# Editing a nanobody against ribosomal protein bS6

The target was the bacterial small ribosomal subunit protein bS6.

Target sequence: MALFEHVLLLKQDLSSTDLSSELKNHEDTLKELHGNVVYKESWGLRNLAYPIKENKKAFYEFMNIEMPQENISQLNSKLNLNENVIRYLSIKVKSFGETPTLMNREKE

Starting nanobody, numbered sequentially along the chain: EVQLVESGGGLVQAGGSLGLSCSASGLSLRASPTGWYRQAPGKQREFVARIVFLLEPEYADTVKGRFTISRDNAKNTVYLQMNSLKPEDTAVYYCSSRFGSGREYWGQGTLVTVSS

In silico complex, binder last:
Amino acid sequence: MALFEHVLLLKQDLSSTDLSSELKNHEDTLKELHGNVVYKESWGLRNLAYPIKENKKAFYEFMNIEMPQENISQLNSKLNLNENVIRYLSIKVKSFGETPTLMNREKE
Amino acid sequence: EVQLVESGGGLVQAGGSLGLSCSASGLSLRASPTGWYRQAPGKQREFVARIVFLLEPEYADTVKGRFTISRDNAKNTVYLQMNSLKPEDTAVYYCSSRFGSGREYWGQGTLVTVSS
Repeated sequence: MALFEHVLLLKQDLSSTDLSSELKNHEDTLKELHGNVVYKESWGLRNLAYPIKENKKAFYEFMNIEMPQENISQLNSKLNLNENVIRYLSIKVKSFGETPTLMNREKE
Repeated sequence: EVQLVESGGGLVQAGGSLGLSCSASGLSLRASPTGWYRQAPGKQREFVARIVFLLEPEYADTVKGRFTISRDNAKNTVYLQMNSLKPEDTAVYYCSSRFGSGREYWGQGTLVTVSS
């Protein structure tokens, strides 16, 4: 089991219901790949540094996840096929940090 | 172990420019929110700029239009380009990166002095 800081950026035009469904589906995919979500945090709709797949904004979803490192390629393959996910990132870490993140604490 | 090392500070005349660097080891700056803060003598540390994966950079109102933050993922380095410097920009500049949701890493700081 490896630990990852994991980010999804989702299309700006998703409804709150569609966004919730996408996040649920992602959690189920992680479970199928023998992983789990340890913590999740929505950073809301954010301005992108440049347009991605014609989106100027994206829903930014931060997660702490656990999963076997060997399964990360399968996770990436599923994310690449998902039209609602415009970018993703997973960074292996040695330990998770404290919650909530600075992004949430600095929002007033 | 995680280390952040700032460099590029110095003395510059008002209206001048200076570029700061923050190099990281033991931590990837690609995903982690990373930013610059500054502290003038006798004052509280204040936010200057922050860069987050793929998001538009954020700036304090006092530096908007004059300062630019950027990241080089290959070098694992974050930069702060400071233009049109004012004496009020004199401070020790700190690089900070938050690993995950709790642990903050700070550099030792680099002094920027802006003379009139």

All structures and binding changes described here were predicted by computation, not observed in experiments.

## CDR3 and CDR2

The first trial made the edit R98V in the binder's CDR3, and predicted binding stayed about the same. R98 had rested against target L102, close to the like charge of target R105. Valine kept the leucine contact and removed the charge pairing, so any relief from repulsion apparently counted for little. The starting design remained the incumbent, the best design so far and the basis for each new trial.

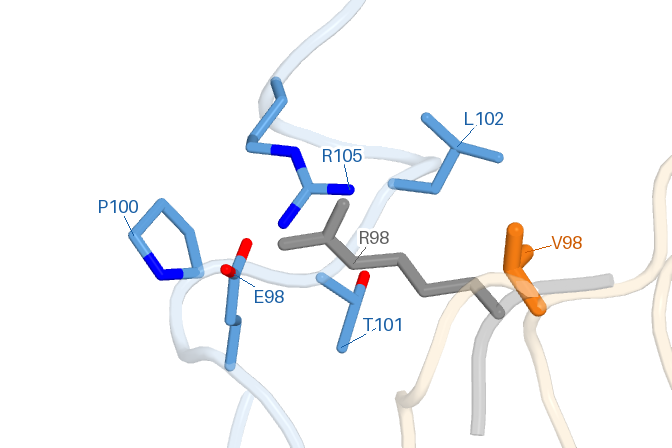
Close-up of R98V, with the old side chain in gray, the new one in orange and target residues, including L102 and R105, in blue. The close-ups each come from a single predicted structure, whose polar contacts are dashed; the text goes by what most predictions agree on, which may be fewer bonds.

F53A, in CDR2, was predicted to weaken binding. The phenylalanine had lain against target L89 and made a backbone hydrogen bond to target Y60. The alanine variant could not be placed reliably, so its contacts were unknown, but a methyl group probably could not cover the nonpolar surface that the ring had covered.

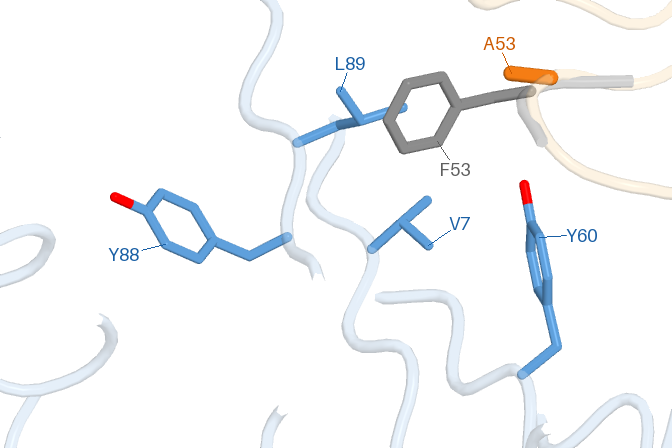
F53A beside target V7, Y60, Y88 and L89.

Back in CDR3, R98S left predicted binding essentially unchanged. Serine still touched target L102, while binder A31 lost contact with target I91. Charged, nonpolar and small polar side chains had now fared alike at position 98, suggesting that it had little preference. The incumbent stood.

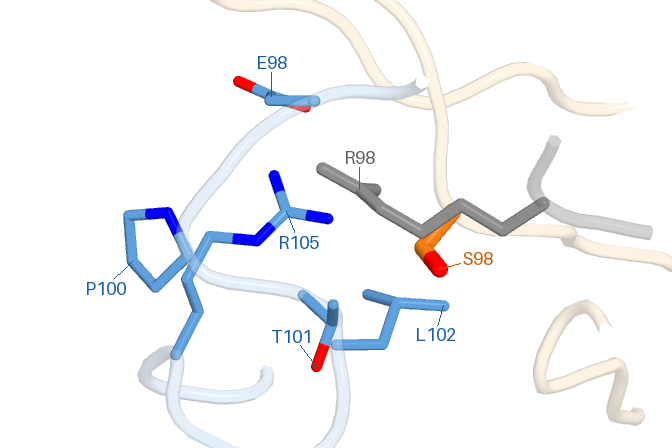
R98S with target E98, P100, T101, L102 and R105.

## CDR1 and the target's strands

The next trial combined S32R in CDR1 with G102L in CDR3, and the pair was predicted to strengthen binding greatly. S32 had only grazed target E5. In a shifted pose, arginine lay along E5 and formed a salt bridge with it, touched target G97 and hydrogen-bonded to the backbone of target E98. Binder G102 had brushed G97 and E98, whereas the leucine found no lasting partner.

Elsewhere, binder R30 took over target I91 from A31, and binder P33 met target W43 and T101. Binder E56 lost a hydrogen bond to target N47, and binder R98 left target L102. A long, positive side chain reaching an acidic residue seemed the likelier source of the gain, although this trial could not separate the edits. Both entered the new incumbent.

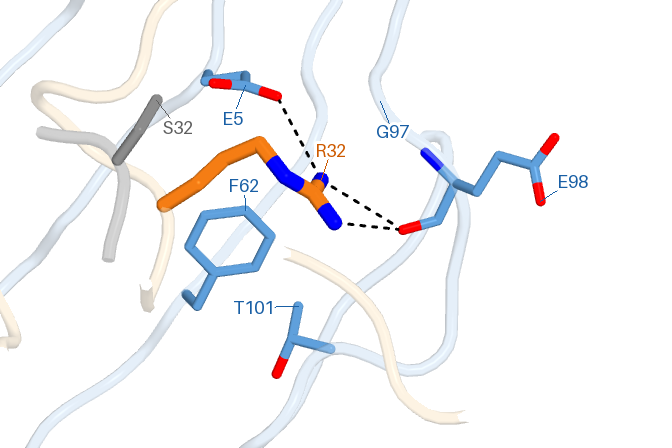
S32R among target E5, F62, G97, E98 and T101.

S28T, also in CDR1, made no appreciable difference to predicted binding. Serine had skimmed target E5, I91 and V93. Threonine, with its extra methyl group, settled against I91, but binder R30 lost its contact there. One contact seemed simply to have replaced another, and the edit was not kept.

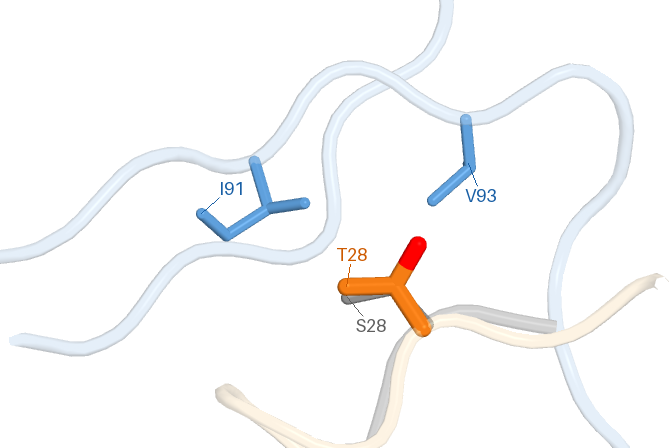
S28T near target I91 and V93.

Together, R30H in CDR1 and F53L in CDR2 were predicted to weaken binding. R30 had leaned on target L89 and I91, while histidine held no stable contact. Leucine at 53 still reached L89 but lacked the backbone hydrogen bond to target Y60. The pose moved, and despite some new contacts, binder R32 lost target G97 and E98. Either shorter side chain could have been responsible, and neither was retained.

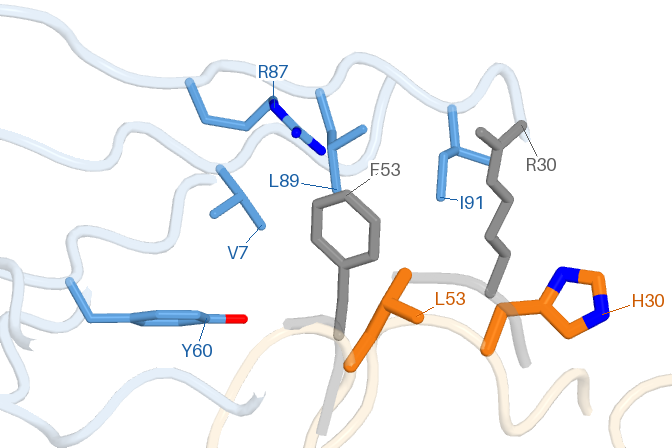
F53L and R30H with target V7, Y60, R87, L89 and I91.

Pairing R32S in CDR1 with R50M in CDR2 was predicted to weaken binding sharply. The restored serine hardly reached target E5, giving up the salt bridge and the links to target G97 and E98. Binder R50 had touched target L102 and M103, and methionine kept only M103 as the pose shifted. The result fitted an important role for R32, though R50M may have contributed. The incumbent kept both arginines.

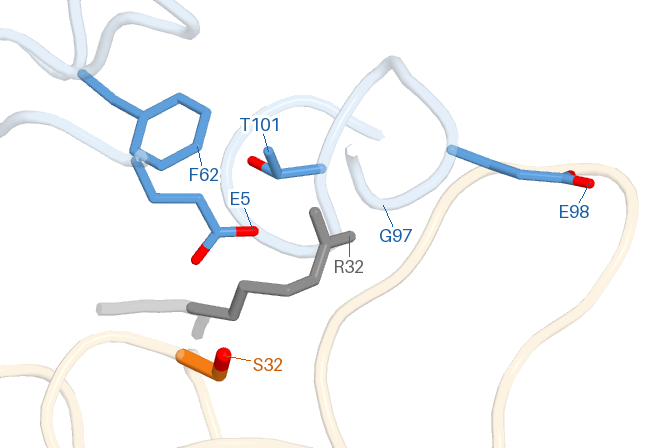
R32S with target E5, F62, G97, E98 and T101.

## The flanks of CDR3 and the neighboring CDR1

For S97I, at the start of CDR3, the prediction was much weaker binding. Serine had sat just within reach of target T101 and L102, and isoleucine made no persistent contact. The binder shifted, separating its R32 from target G97 and E98 and its P33 from T101. The branched side chain may have disturbed how the loops sat together, and S97 stayed.

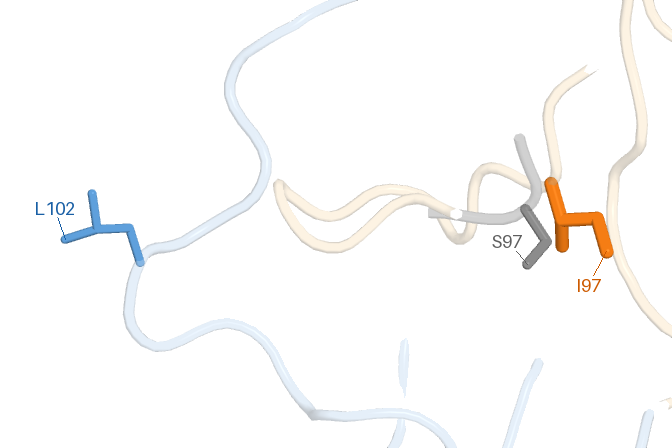
S97I next to target L102.

With S28R in CDR1, predicted binding was about level with the incumbent's. Like threonine before it, arginine turned a glancing contact with target I91 into a firmer one, while binder R30 lost that residue. Two very different side chains had made the same exchange without benefit, so S28 remained.

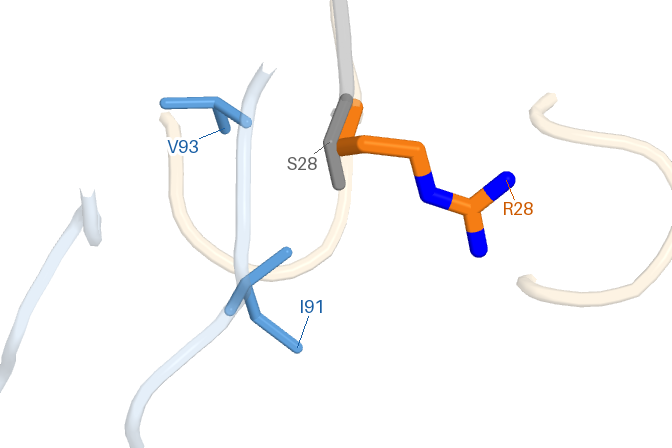
S28R near target I91 and V93.

A31W, further along CDR1, was predicted to weaken binding severely. Alanine had lightly touched target E5, V7, F62, L89 and I91. Tryptophan pressed against L89 and I91, but the pose changed: binder R30 lost L89, and binder R32 no longer lay against target E5 or G97. The ring probably needed more room than the site offered, gaining contacts at its neighbors' expense. The edit was dropped.

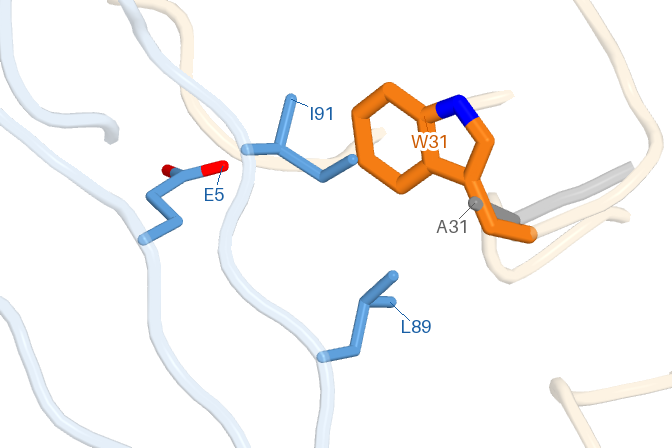
A31W with target E5, L89 and I91, the old binder superimposed on the new pose.

At the end of CDR3, Y105F had little effect on predicted binding. Tyrosine had made only fleeting contact with target E98, and phenylalanine had no consistent partner. The hydroxyl group appeared to matter little here, and the incumbent was unchanged.

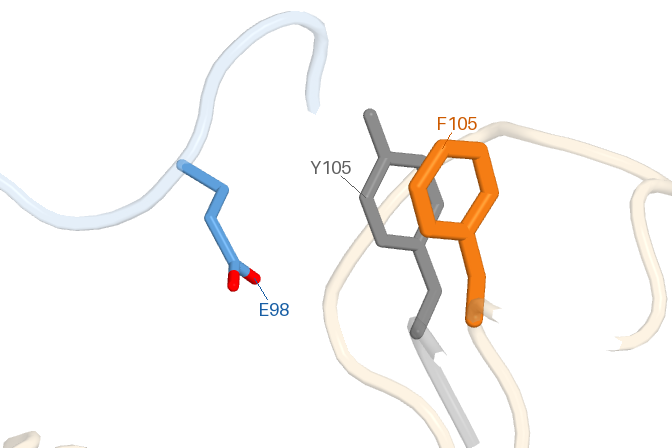
Y105F beside target E98.

The CDR1 edit R32N was predicted to weaken binding greatly. Arginine had linked target E5, G97 and E98, whereas the asparagine variant gave no dependable pose to inspect. This single edit showed that position 32 mattered in its own right, presumably because a short, neutral amide offers neither the reach nor the charge for a salt bridge to E5. R32 was retained.

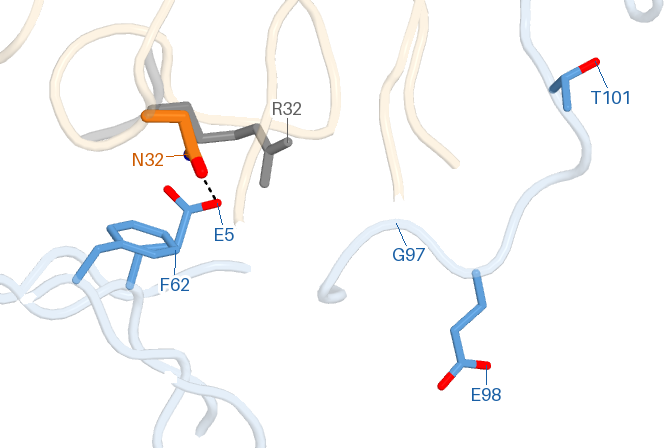
R32N with target E5, F62, G97, E98 and T101.

P33L in CDR1 and S97G in CDR3, made together, were predicted to weaken binding by a wide margin. Proline had nestled against target W43, T101 and M103, while serine had been at the margin of the interface. The variant's placement was too uncertain to assign contacts. Removing proline and introducing glycine both free the backbone, so looser loops were a plausible cause, but neither edit could be singled out. Both were discarded.

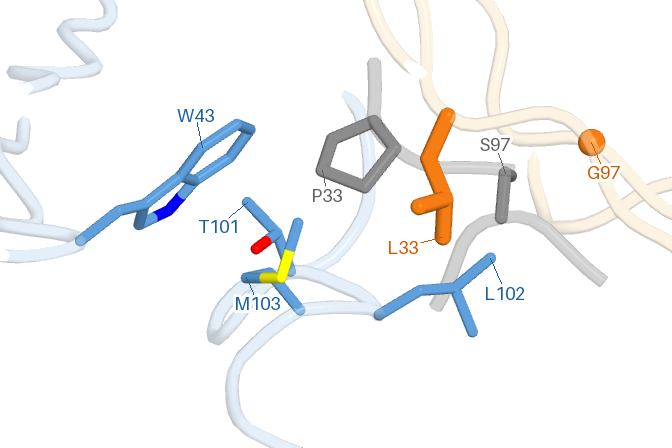
P33L and S97G with target W43, T101, L102 and M103.

## The nonpolar surface around target V7 and L89

F53W in CDR2 was predicted to strengthen binding. Phenylalanine had rested on target L89, whereas tryptophan spread across target V7, L9, R87, Y88 and L89 and preserved the backbone hydrogen bond to Y60. As the pose adjusted, binder F99 gained target F62 and binder L102 gained target Y39, while binder R30 lost I91 and binder R32 lost G97 and E98.

The larger ring probably covered this mostly nonpolar patch more fully, which also fitted the poorer results of the alanine and leucine variants. This design became the incumbent.

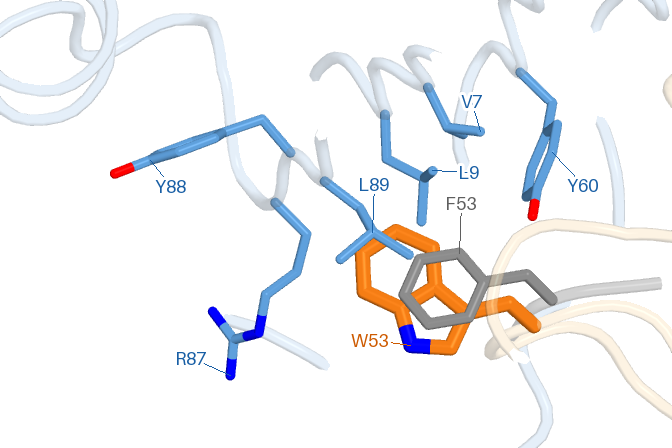
F53W among target V7, L9, Y60, R87, Y88 and L89.

A trial joining R30E in CDR1 to F99W in CDR3 was predicted to weaken binding. Glutamate kept the arginine's contact with target L89. F99 had been seated among target E5, V7, F62, M63 and N64, but in the altered pose tryptophan lay against target L102 and R105, with a backbone hydrogen bond to R105. Binder R32 regained target G97 and E98, and binder L102 lost target Y39. Leaving the site on the strands may have been costly, though the charge reversal at 30 could not be excluded. Neither edit was carried forward.

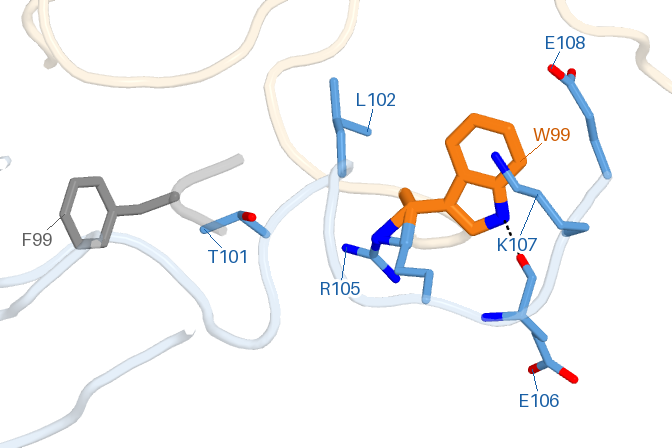
F99W with target residues including L102 and R105, the old binder superimposed on the new pose.

## Charged positions in CDR3 and CDR1

E104A in CDR3 was predicted to strengthen binding, and it joined the incumbent. Although E104 had formed a salt bridge with target R105 in the starting design, by now it had no stable target contact, and alanine had none either. The contacts did not explain the gain.

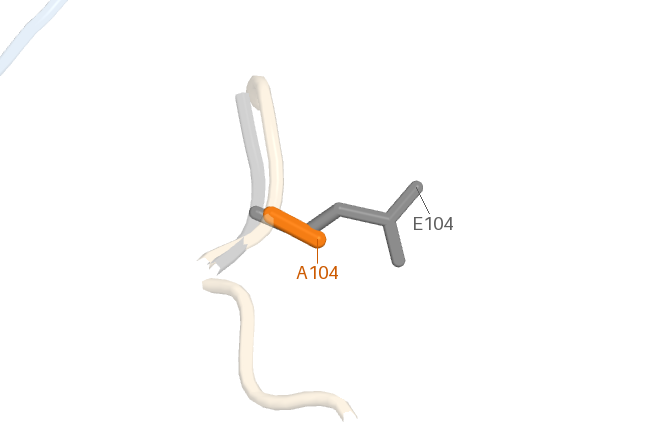
E104A, with no target residue near enough to be drawn.

After R30I in CDR1, predicted binding was much as before. Arginine had been touching target L89 and, once again, I91, while isoleucine touched only L89. Neither the positive charge nor the I91 contact seemed essential at this position, and the incumbent kept R30.

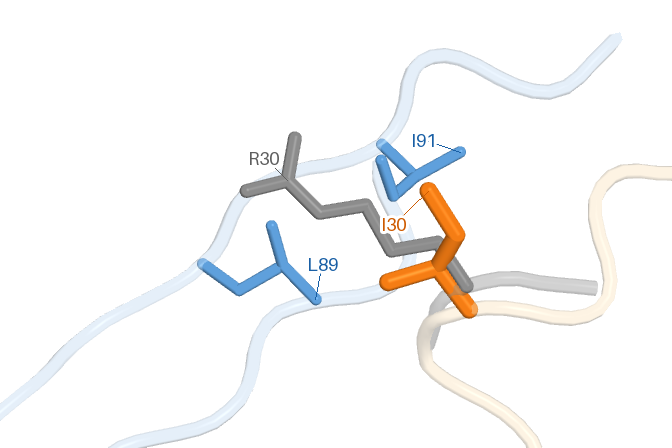
R30I beside target L89 and I91.

R32V, in the same loop, was predicted to weaken binding substantially. Arginine had lain against target E5 and paired with its charge, but valine scarcely reached it. The pose shifted, and although binder V52 gained target M103, binder W53 lost target L9 and its backbone hydrogen bond to Y60. The salt bridge may therefore have helped to hold CDR2 in place as well. The edit was rejected.

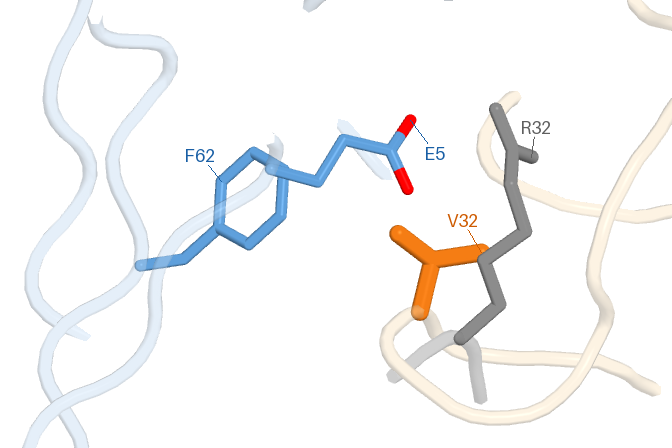
R32V with target E5 and F62.

## The whole interface

The best design carried S32R, F53W, G102L and E104A, and was predicted to bind far more strongly than the starting nanobody.

Final sequence: EVQLVESGGGLVQAGGSLGLSCSASGLSLRARPTGWYRQAPGKQREFVARIVWLLEPEYADTVKGRFTISRDNAKNTVYLQMNSLKPEDTAVYYCSSRFGSLRAYWGQGTLVTVSS

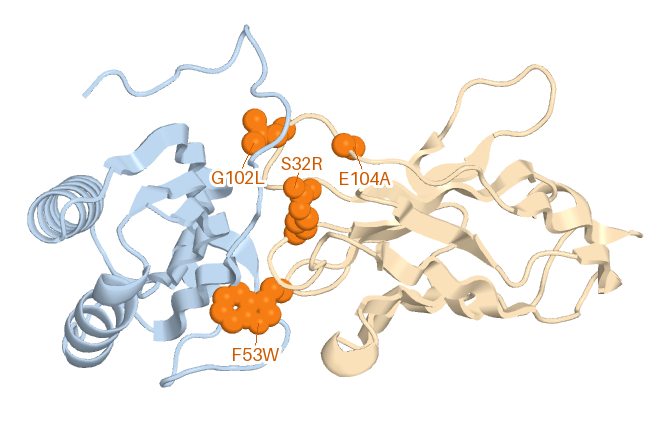
The whole final complex, with the target in pale blue, the binder in pale orange and the side chains that differ from the start as orange spheres.

The predictions favored a long, positive side chain at binder position 32, where arginine paired with target E5, and a large aromatic one at 53, where tryptophan covered the patch around target V7, L9 and L89. Phenylalanine at 99 occupied the neighboring strands around target F62. Alanine was preferred to glutamate at 104 for no evident reason, and leucine at 102 touched target Y39 and P100 but was never tested alone.

Unedited residues also carried the modelled interface. Binder L54 and E56 paired their backbones with target A49 and N47, and binder V52 and L55 lay against target Y60. In CDR3, S101 hydrogen-bonded to target E41, and R103 formed a salt bridge with target E98.

The binder's positions 28, 30, 98 and 105 tolerated the single edits tried, without gain. The predictions disfavored short, neutral side chains at 32, a small one at 53, and bulk at 31 or 97. Less certainly, since the evidence came from paired edits, they favored leaving P33 and F99 in place.